Engineer: The target is a bacterial carrier domain-containing protein.

Target sequence: MSADPTLVAGGNLGEVVRQIVADVLMVPVARVQPTTELVMELGAESIDFLDVVFRLEQALGKKIPLSRWGDFVKERLAGQDLASGITTDIVREFAEHEAAVP

Starting minibinder: SRVEIVERLKFIIRKFAPDGEGEDEEEKELGKMLFKGEIDEAVKAFLKYVKENYGIDDISEEDVREILEFVKDEEFWGRFGAKLVRYFLENQ

A model of the two together, with the target as the first chain:
Amino acid sequence: MSADPTLVAGGNLGEVVRQIVADVLMVPVARVQPTTELVMELGAESIDFLDVVFRLEQALGKKIPLSRWGDFVKERLAGQDLASGITTDIVREFAEHEAAVP
Amino acid sequence: SRVEIVERLKFIIRKFAPDGEGEDEEEKELGKMLFKGEIDEAVKAFLKYVKENYGIDDISEEDVREILEFVKDEEFWGRFGAKLVRYFLENQ
Repeated sequence: MSADPTLVAGGNLGEVVRQIVADVLMVPVARVQPTTELVMELGAESIDFLDVVFRLEQALGKKIPLSRWGDFVKERLAGQDLASGITTDIVREFAEHEAAVP
Repeated sequence: SRVEIVERLKFIIRKFAPDGEGEDEEEKELGKMLFKGEIDEAVKAFLKYVKENYGIDDISEEDVREILEFVKDEEFWGRFGAKLVRYFLENQ
């Protein structure tokens, strides 16, 4: 298990998130980078974030209330314009949070 | 699975999002009711619409409510509102 980009242990949620986002927005995974703004650069809409959250719950094997996503984003972006603030890293951080809670 | 729910409903939900592009007057009026009405009324109208127009009647009211609350959340839509504001400014 050298330093290749595909980590085997379940700690590589970043790559899972990148693939989910790429699939949902129908873009090549290369366009989905940590600081990519999902709304402003890739055109994500509210329904796309529903799709992302539901795919995350499928990947994590648990139900994720949509309100938890909304609260997480609200807290992390604290009143700034969400259209310019929701990045791939925000989704990765949410996925890591959800993986760590019951 | 809830992925299956969103896949079946995605095209419908996009018609009624705040920047939706409903094609006829009935769809535009339903969209207005969904975004301006009370959540209970919106859930009932949505469930009726998908049953009557697409034969979809096997989705729980709880999941529809959660989805519609997410889409209707004015604070959440404010978070996406920059897209709409930029659209209006560019089409001045």

Analyst: Every structure and change in binding here is computed, not measured.

Engineer: First is V3A+K10G+F70L+V71S. Binder Val3 packs against target Phe54, Arg55 and Gln58, and Lys10 pairs with target Asp48 and Asp51. Binder Phe70 rests on target Leu50 and Trp69, while Val71 makes little contact.

Analyst: The predicted loss is large, and no reliable binding pose emerges. Shrinking these side chains probably sacrifices both packing and charge pairing.

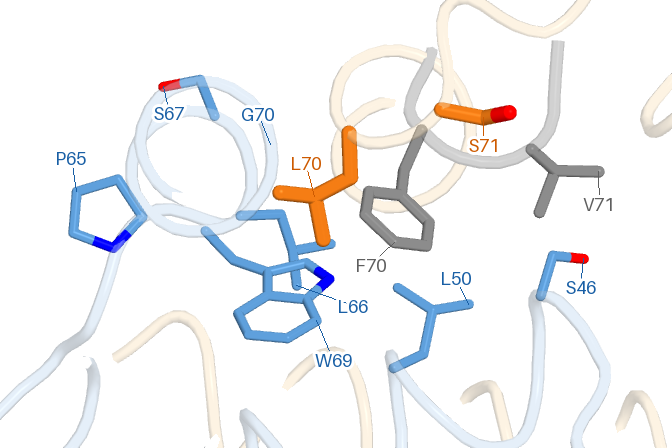
F70L and V71S laid onto the earlier pose near target Leu50 and Trp69, with old side chains gray, new ones orange and target residues blue. The close-ups each come from a single predicted structure, whose polar contacts are dashed; a bond that most other predictions lack is treated as absent in the text.

Engineer: What about E75D+F76Y+R79H? Binder Glu75 pairs with target Lys74, Phe76 grazes target Trp69, and Arg79 contacts target Leu82 and Ala83.

Analyst: Predicted binding is essentially unchanged, so the baseline stays. Binder Tyr76 hydrogen-bonds to target Trp69 and packs more widely, but Asp75 loses the salt bridge and His79 keeps only target Ala83. These effects may cancel.

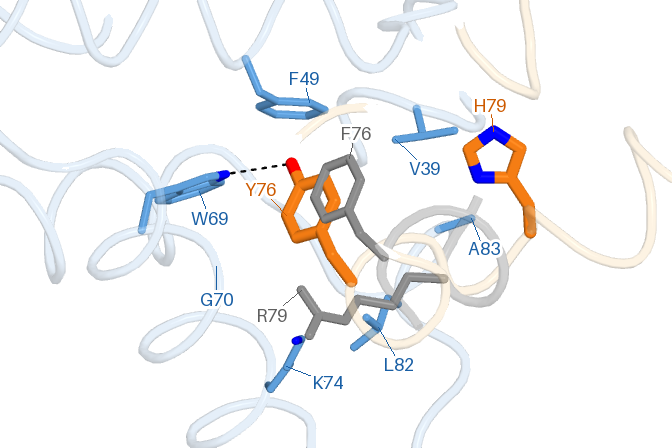
F76Y and R79H near target Trp69, Leu82 and Ala83.

Engineer: And E62Q+E66Y+V71A+F76W? Binder Glu66 packs on target Leu66 and hydrogen-bonds to its backbone. The others touch only lightly.

Analyst: It comes out far behind in the prediction, with placement uncertain. Losing that hydrogen bond could matter, as could the added aromatic bulk.

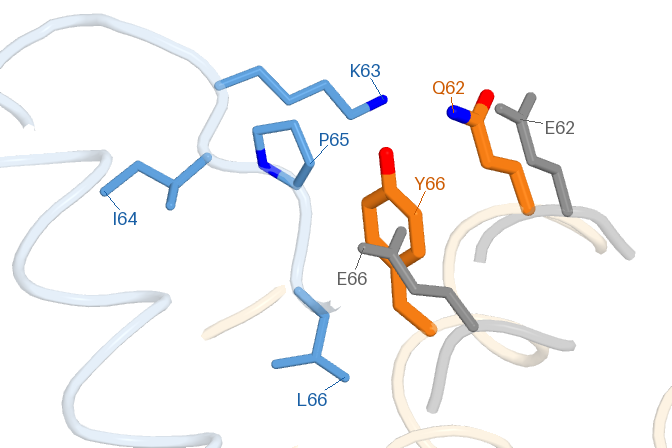
E66Y and E62Q near target Lys63 and Leu66.

Engineer: Next is S1E+R14Q+D63S. Binder Arg14 forms salt bridges with target Glu45 and Asp48. The other two are peripheral.

Analyst: That is a predicted loss, without a dependable pose. Neutral glutamine cannot form salt bridges, which may weaken the hold on this acidic patch.

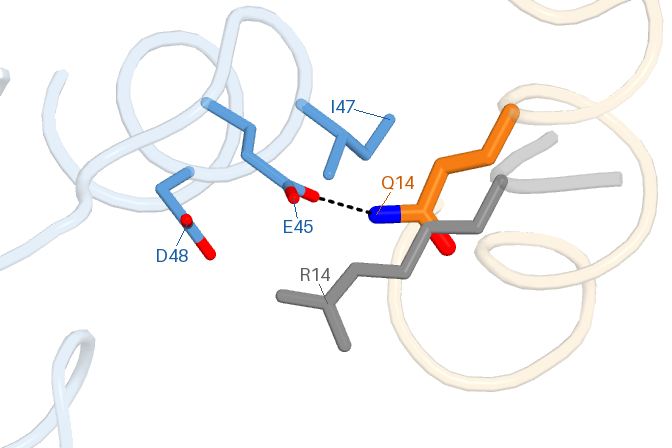
R14Q near target Glu45, Ile47 and Asp48.

Engineer: How does V6F+E7W+D63Y+R86W fare? Binder Val6 packs on target Asp51 and Phe54, and Arg86 on target Met40. Binder Glu7 and Asp63 hardly touch.

Analyst: It is predicted to destabilize the complex, and the pose is unresolved. The rings may crowd the interface, though none can be blamed individually.

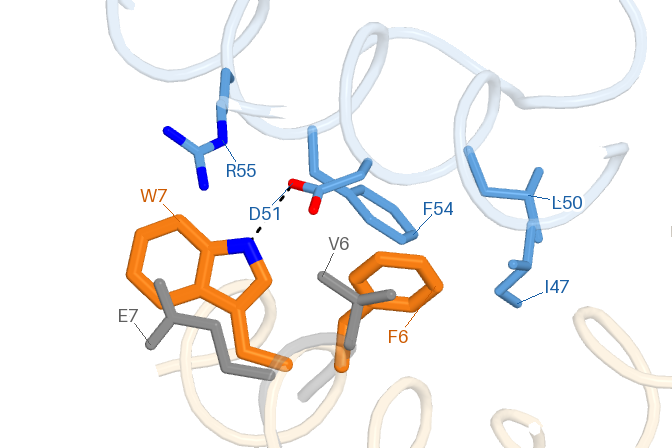
V6F and E7W near target Asp51, Phe54 and Arg55.

Engineer: Consider V3P+I13L+D63Q+F80A. Binder Val3 meets target Phe54, Ile13 meets target Ile47, and Asp63 brushes target Lys63. Binder Phe80 lies against target Val39, Ser46, Phe49 and Ile86.

Analyst: A large predicted loss follows, with no trustworthy pose. Alanine removes a broad hydrophobic surface, and proline may disturb the first helix.

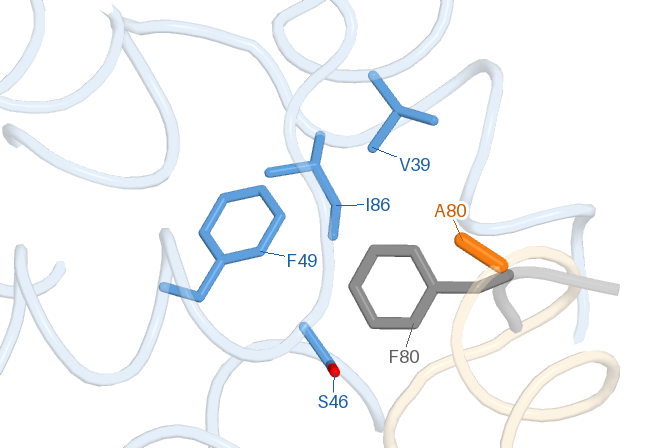
F80A laid onto the earlier pose near target Val39, Phe49 and Ile86.

Engineer: What of V6I+I59V+W77Q+R79M? Binder Val6 touches target Asp51 and Phe54, Trp77 touches target Ser46, and Arg79 touches target Leu82 and Ala83. Binder Ile59 has no stable contact.

Analyst: This mutant comes out ahead in the prediction and becomes the baseline. Binder Ile6 additionally reaches target Leu50, and Met79 packs against target Val39, Leu82, Ala83 and Ile86. Binder Gln77 loses its contact, while Lys83 picks up target Gly43. Better filling of hydrophobic surfaces plausibly explains the gain, though no mutation is isolated.

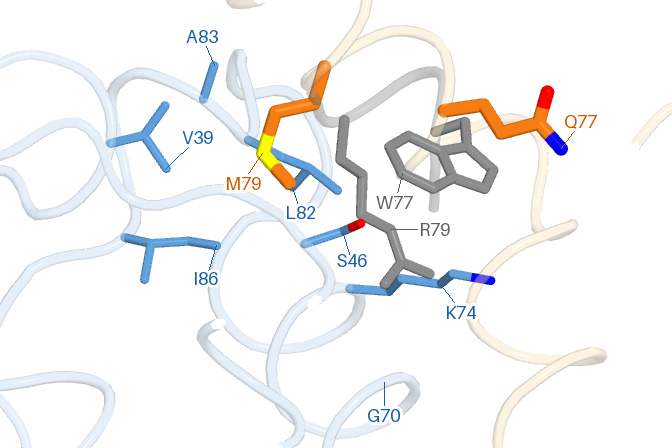
R79M and W77Q near target Val39, Ser46, Leu82 and Ile86.

Engineer: Now E7Y+D63E+E66Y+E75P. Binder Glu7 currently pairs with target Arg55, close to target Asp51. Binder Asp63 skims target Lys63, Glu66 holds the target's Leu66 backbone, and Glu75 pairs with target Lys74.

Analyst: It is predicted to destabilize the complex severely, leaving no clear pose. Proline may distort the helix, and E66Y again removes a hydrogen-bonding carboxylate.

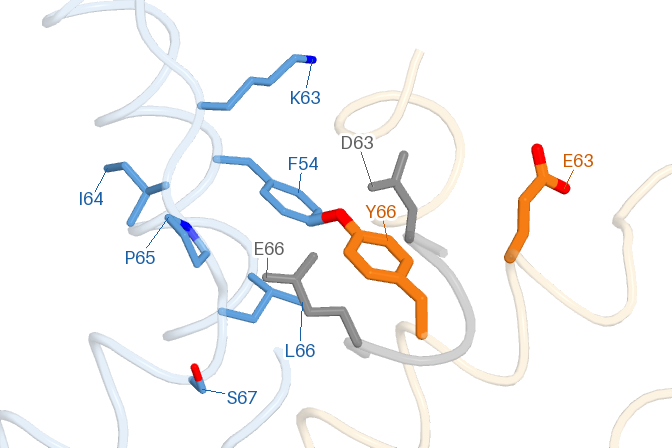
E66Y and D63E near target Lys63 and Leu66.

Engineer: And V3L+E7R+D63Y? Binder Val3 and Glu7 both contact target Arg55, and Asp63 lies at the rim.

Analyst: The prediction puts it far behind, without a credible pose. Binder Arg7 might repel target Arg55, and leucine may fit poorly where the smaller valine sits.

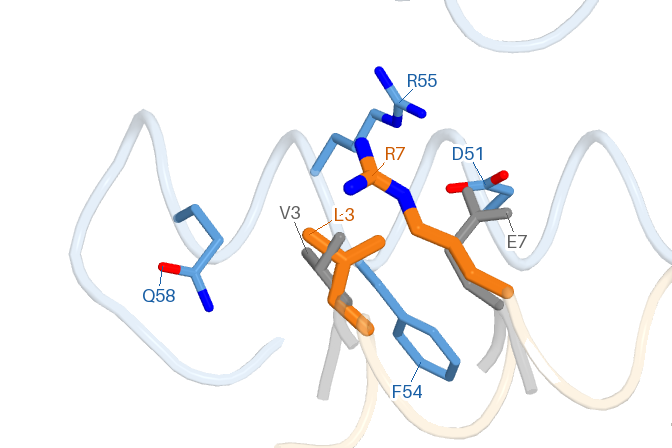
V3L and E7R near target Phe54, Arg55 and Gln58.

Engineer: Then E7T+F11P+L84F. Binder Glu7 sits between target Arg55 and Asp51, while Phe11 and Leu84 make no lasting target contact.

Analyst: It is predicted to stabilize the complex, and all three carry forward. Binder Thr7 only grazes target Arg55, and the others still make no steady contact. Relieving repulsion from target Asp51 may outweigh the lost salt bridge, but the contacts don't fully explain this.

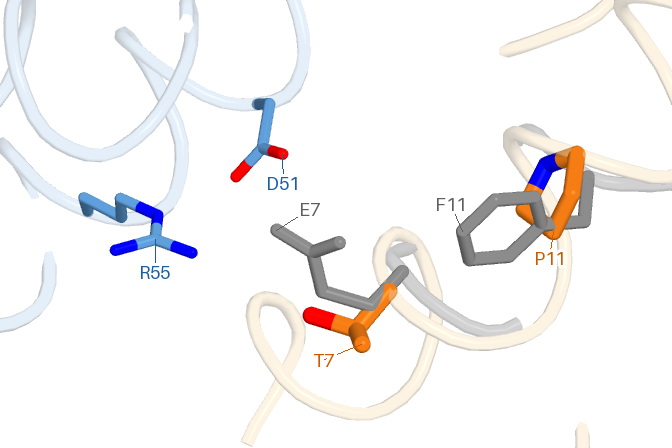
E7T and F11P near target Asp51 and Arg55.

Engineer: What about R2A+R14D+I67Y? Binder Arg2 packs on target Phe54, pairs with Glu57 and hydrogen-bonds to the Ile64 backbone. Binder Arg14 pairs with target Glu45 and Asp48, and Ile67 packs on target Leu50 and Phe54.

Analyst: The predicted loss is heavy, and the pose indeterminate. Both arginines' salt bridges are forfeited, and binder Asp14 would put negative charge beside target acids.

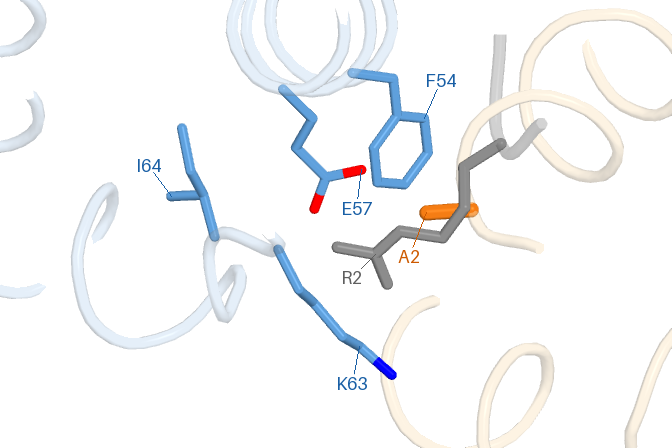
R2A near target Phe54, Glu57 and Ile64.

Engineer: Next, R2M+V3Y+E66W+F80W. Binder Arg2 and Val3 share target Phe54, Glu66 holds target Leu66, and Phe80 now touches target Glu45 and Ser46.

Analyst: It falls far behind in the prediction, with no settled pose. Methionine lacks arginine's polar tip, and the larger rings may not fit.

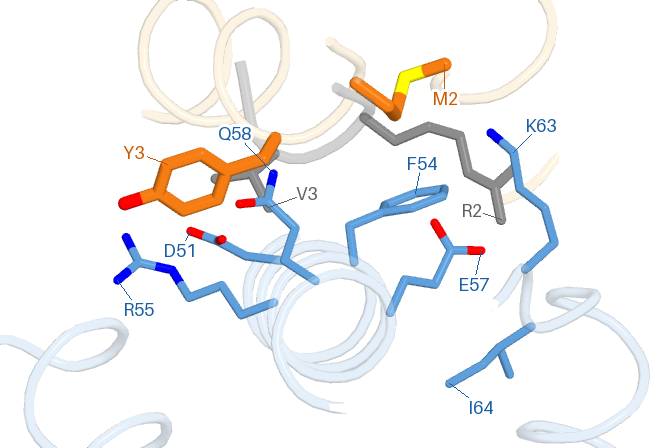
V3Y and R2M near target Phe54, Glu57 and Gln58.

Engineer: How about I6N+T7E+I13K+E66V? Binder Ile6 contacts target Ile47, Leu50, Asp51 and Phe54, and Ile13 also meets target Ile47. Binder Thr7 grazes target Arg55, and Glu66 bonds to target Leu66.

Analyst: This brings a steep predicted loss and no reliable placement. Asparagine and lysine probably suit the hydrophobic surface poorly, and valine's side chain cannot hydrogen-bond.

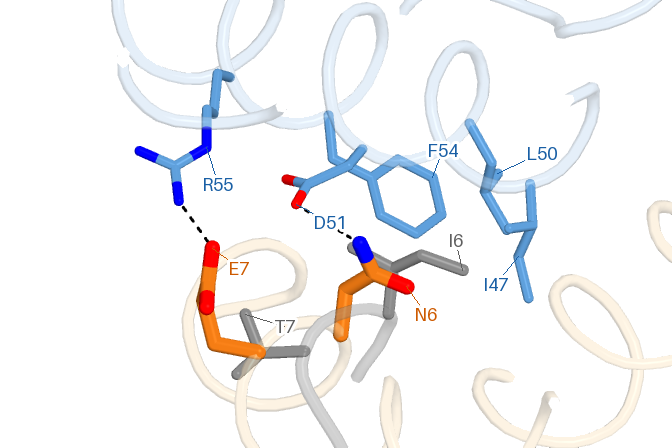
I6N and T7E near target Leu50, Asp51 and Phe54.

Engineer: And R2Q+R14A+I67V+F88Y? The binder arginines pair with target acids, Ile67 covers target Leu50 and Phe54, and Phe88 has no steady contact.

Analyst: Strong destabilization is predicted, and the pose is again uncertain. Even without added bulk at the contacts, removing those charges and trimming isoleucine appears costly.

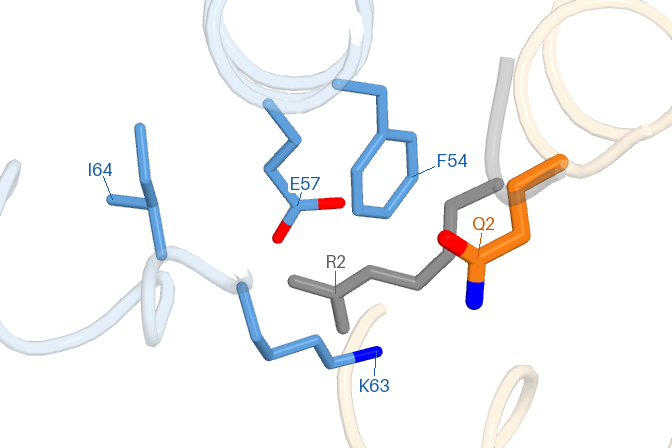
R2Q near target Glu57, Lys63 and Ile64.

Engineer: Consider R2E+E75D+M79Y+F88I. Binder Arg2 pairs with target Glu57 and Glu75 with target Lys74. Binder Met79 spans target Glu45, Ser46, Leu82, Ala83 and Ile86, while Phe88 stays clear.

Analyst: It comes out far behind in the prediction. Binder Glu2 pairs with target Lys63, but sits near the like-charged Glu57 and loses the backbone hydrogen bond. Binder Asp75 keeps its salt bridge, while Tyr79 loses target Glu45 and Ser46. The charge reversal is a likely contributor.

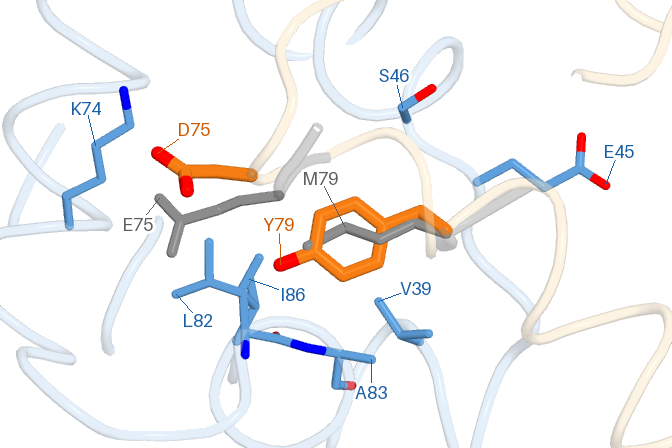
M79Y and E75D near target Lys74, Leu82 and Ile86.

Engineer: What of K32E+M33L+M79E? Of these binder residues, only Met79 steadily touches the target, around Leu82 and Ile86.

Analyst: That gives a predicted loss. Binder Glu79 holds no steady contact, nor do the other two. A carboxylate probably cannot replace methionine's hydrophobic packing.

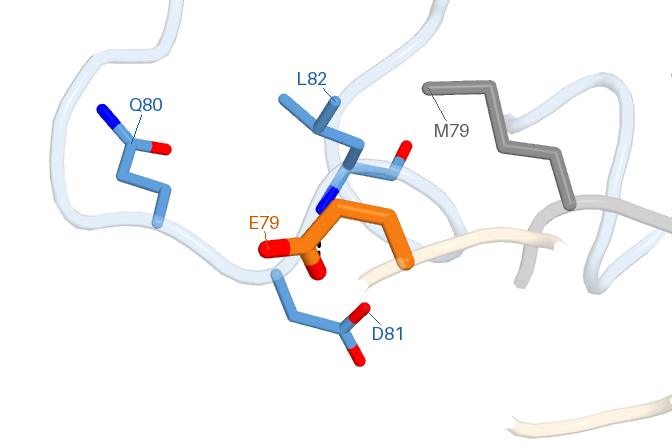
M79E near target Gln80, Asp81 and Leu82, with the old binder laid onto the new pose.

Engineer: And V3N+I67W+F70N+F80W? Binder Val3 and Ile67 touch target Phe54, Phe70 touches target Leu50 and Trp69, and Phe80 touches target Glu45 and Ser46.

Analyst: It is predicted to destabilize the complex greatly, with no convincing pose. The asparagines likely give up hydrophobic packing, while the tryptophans may crowd it.

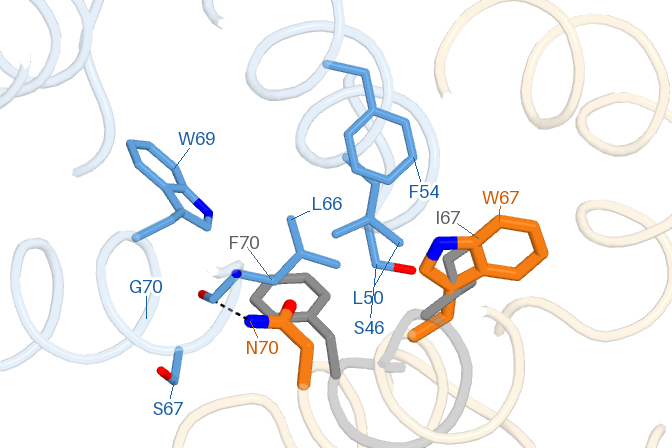
F70N and I67W near target Leu50, Phe54 and Trp69.

Engineer: What about F16M+P18K+G22A+A42L? None of these binder residues steadily contacts the target.

Analyst: The result is a predicted gain, making this the baseline. Binder Lys18, in a loop, forms a salt bridge with target Glu45. That plausibly helps, although the other mutations could act through the binder's fold.

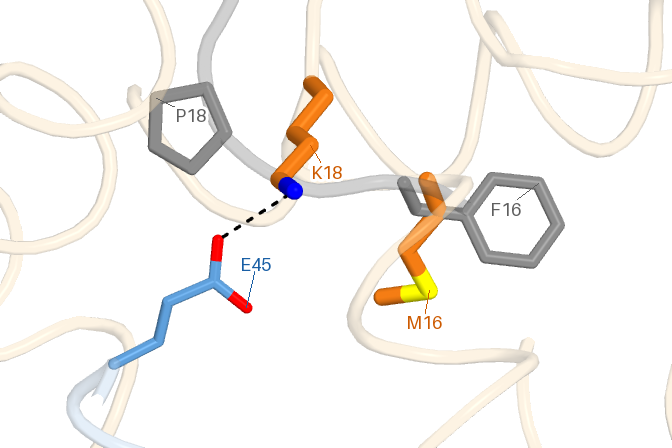
P18K and F16M with target Glu45, the old binder laid onto the new pose.

Engineer: Which design is best overall?

Analyst: That one, combining V6I+I59V+W77Q+R79M, E7T+F11P+L84F and F16M+P18K+G22A+A42L. It comes out far ahead of the start in the prediction, with a confidently modelled interface.

Final sequence: SRVEIITRLKPIIRKMAKDGEAEDEEEKELGKMLFKGEIDELVKAFLKYVKENYGIDDVSEEDVREILEFVKDEEFQGMFGAKFVRYFLENQ

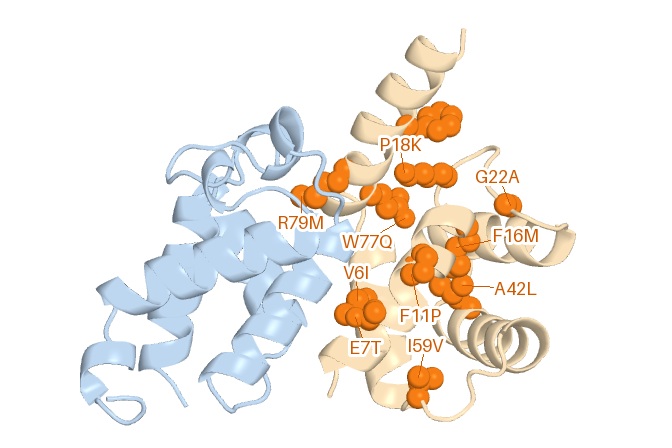
The final complex, target pale blue and binder pale orange, with side chains that differ from the start as orange spheres.

Engineer: What does this target want from a binder?

Analyst: The predictions favor closely fitting hydrophobic side chains surrounded by complementary charges, though grouped mutations leave individual contributions uncertain. Binder Val3, Ile6, Ile13, Ile67 and Phe70 cover the surface formed by target Ile47, Leu50, Phe54 and Trp69. Flexible binder Met79 reaches target Val39, Phe49, Leu82 and Ile86, with Phe76 and Phe80 packing nearby.

Positive charge is favored at binder positions 10, 14 and 18, facing target Glu45, Asp48 and Asp51. Binder Arg2 pairs with target Glu57, and Arg2 and Glu66 both hydrogen-bond to the target's backbone. Acids at binder positions 63, 73 and 75 meet target Lys63 and Lys74, and small, neutral threonine suits position 7.

The predictions argue against removing or reversing the charges of binder Arg2 and Arg14, replacing Glu66, putting polar side chains at the hydrophobic contacts, or forcing large rings into positions 3, 6 and 67.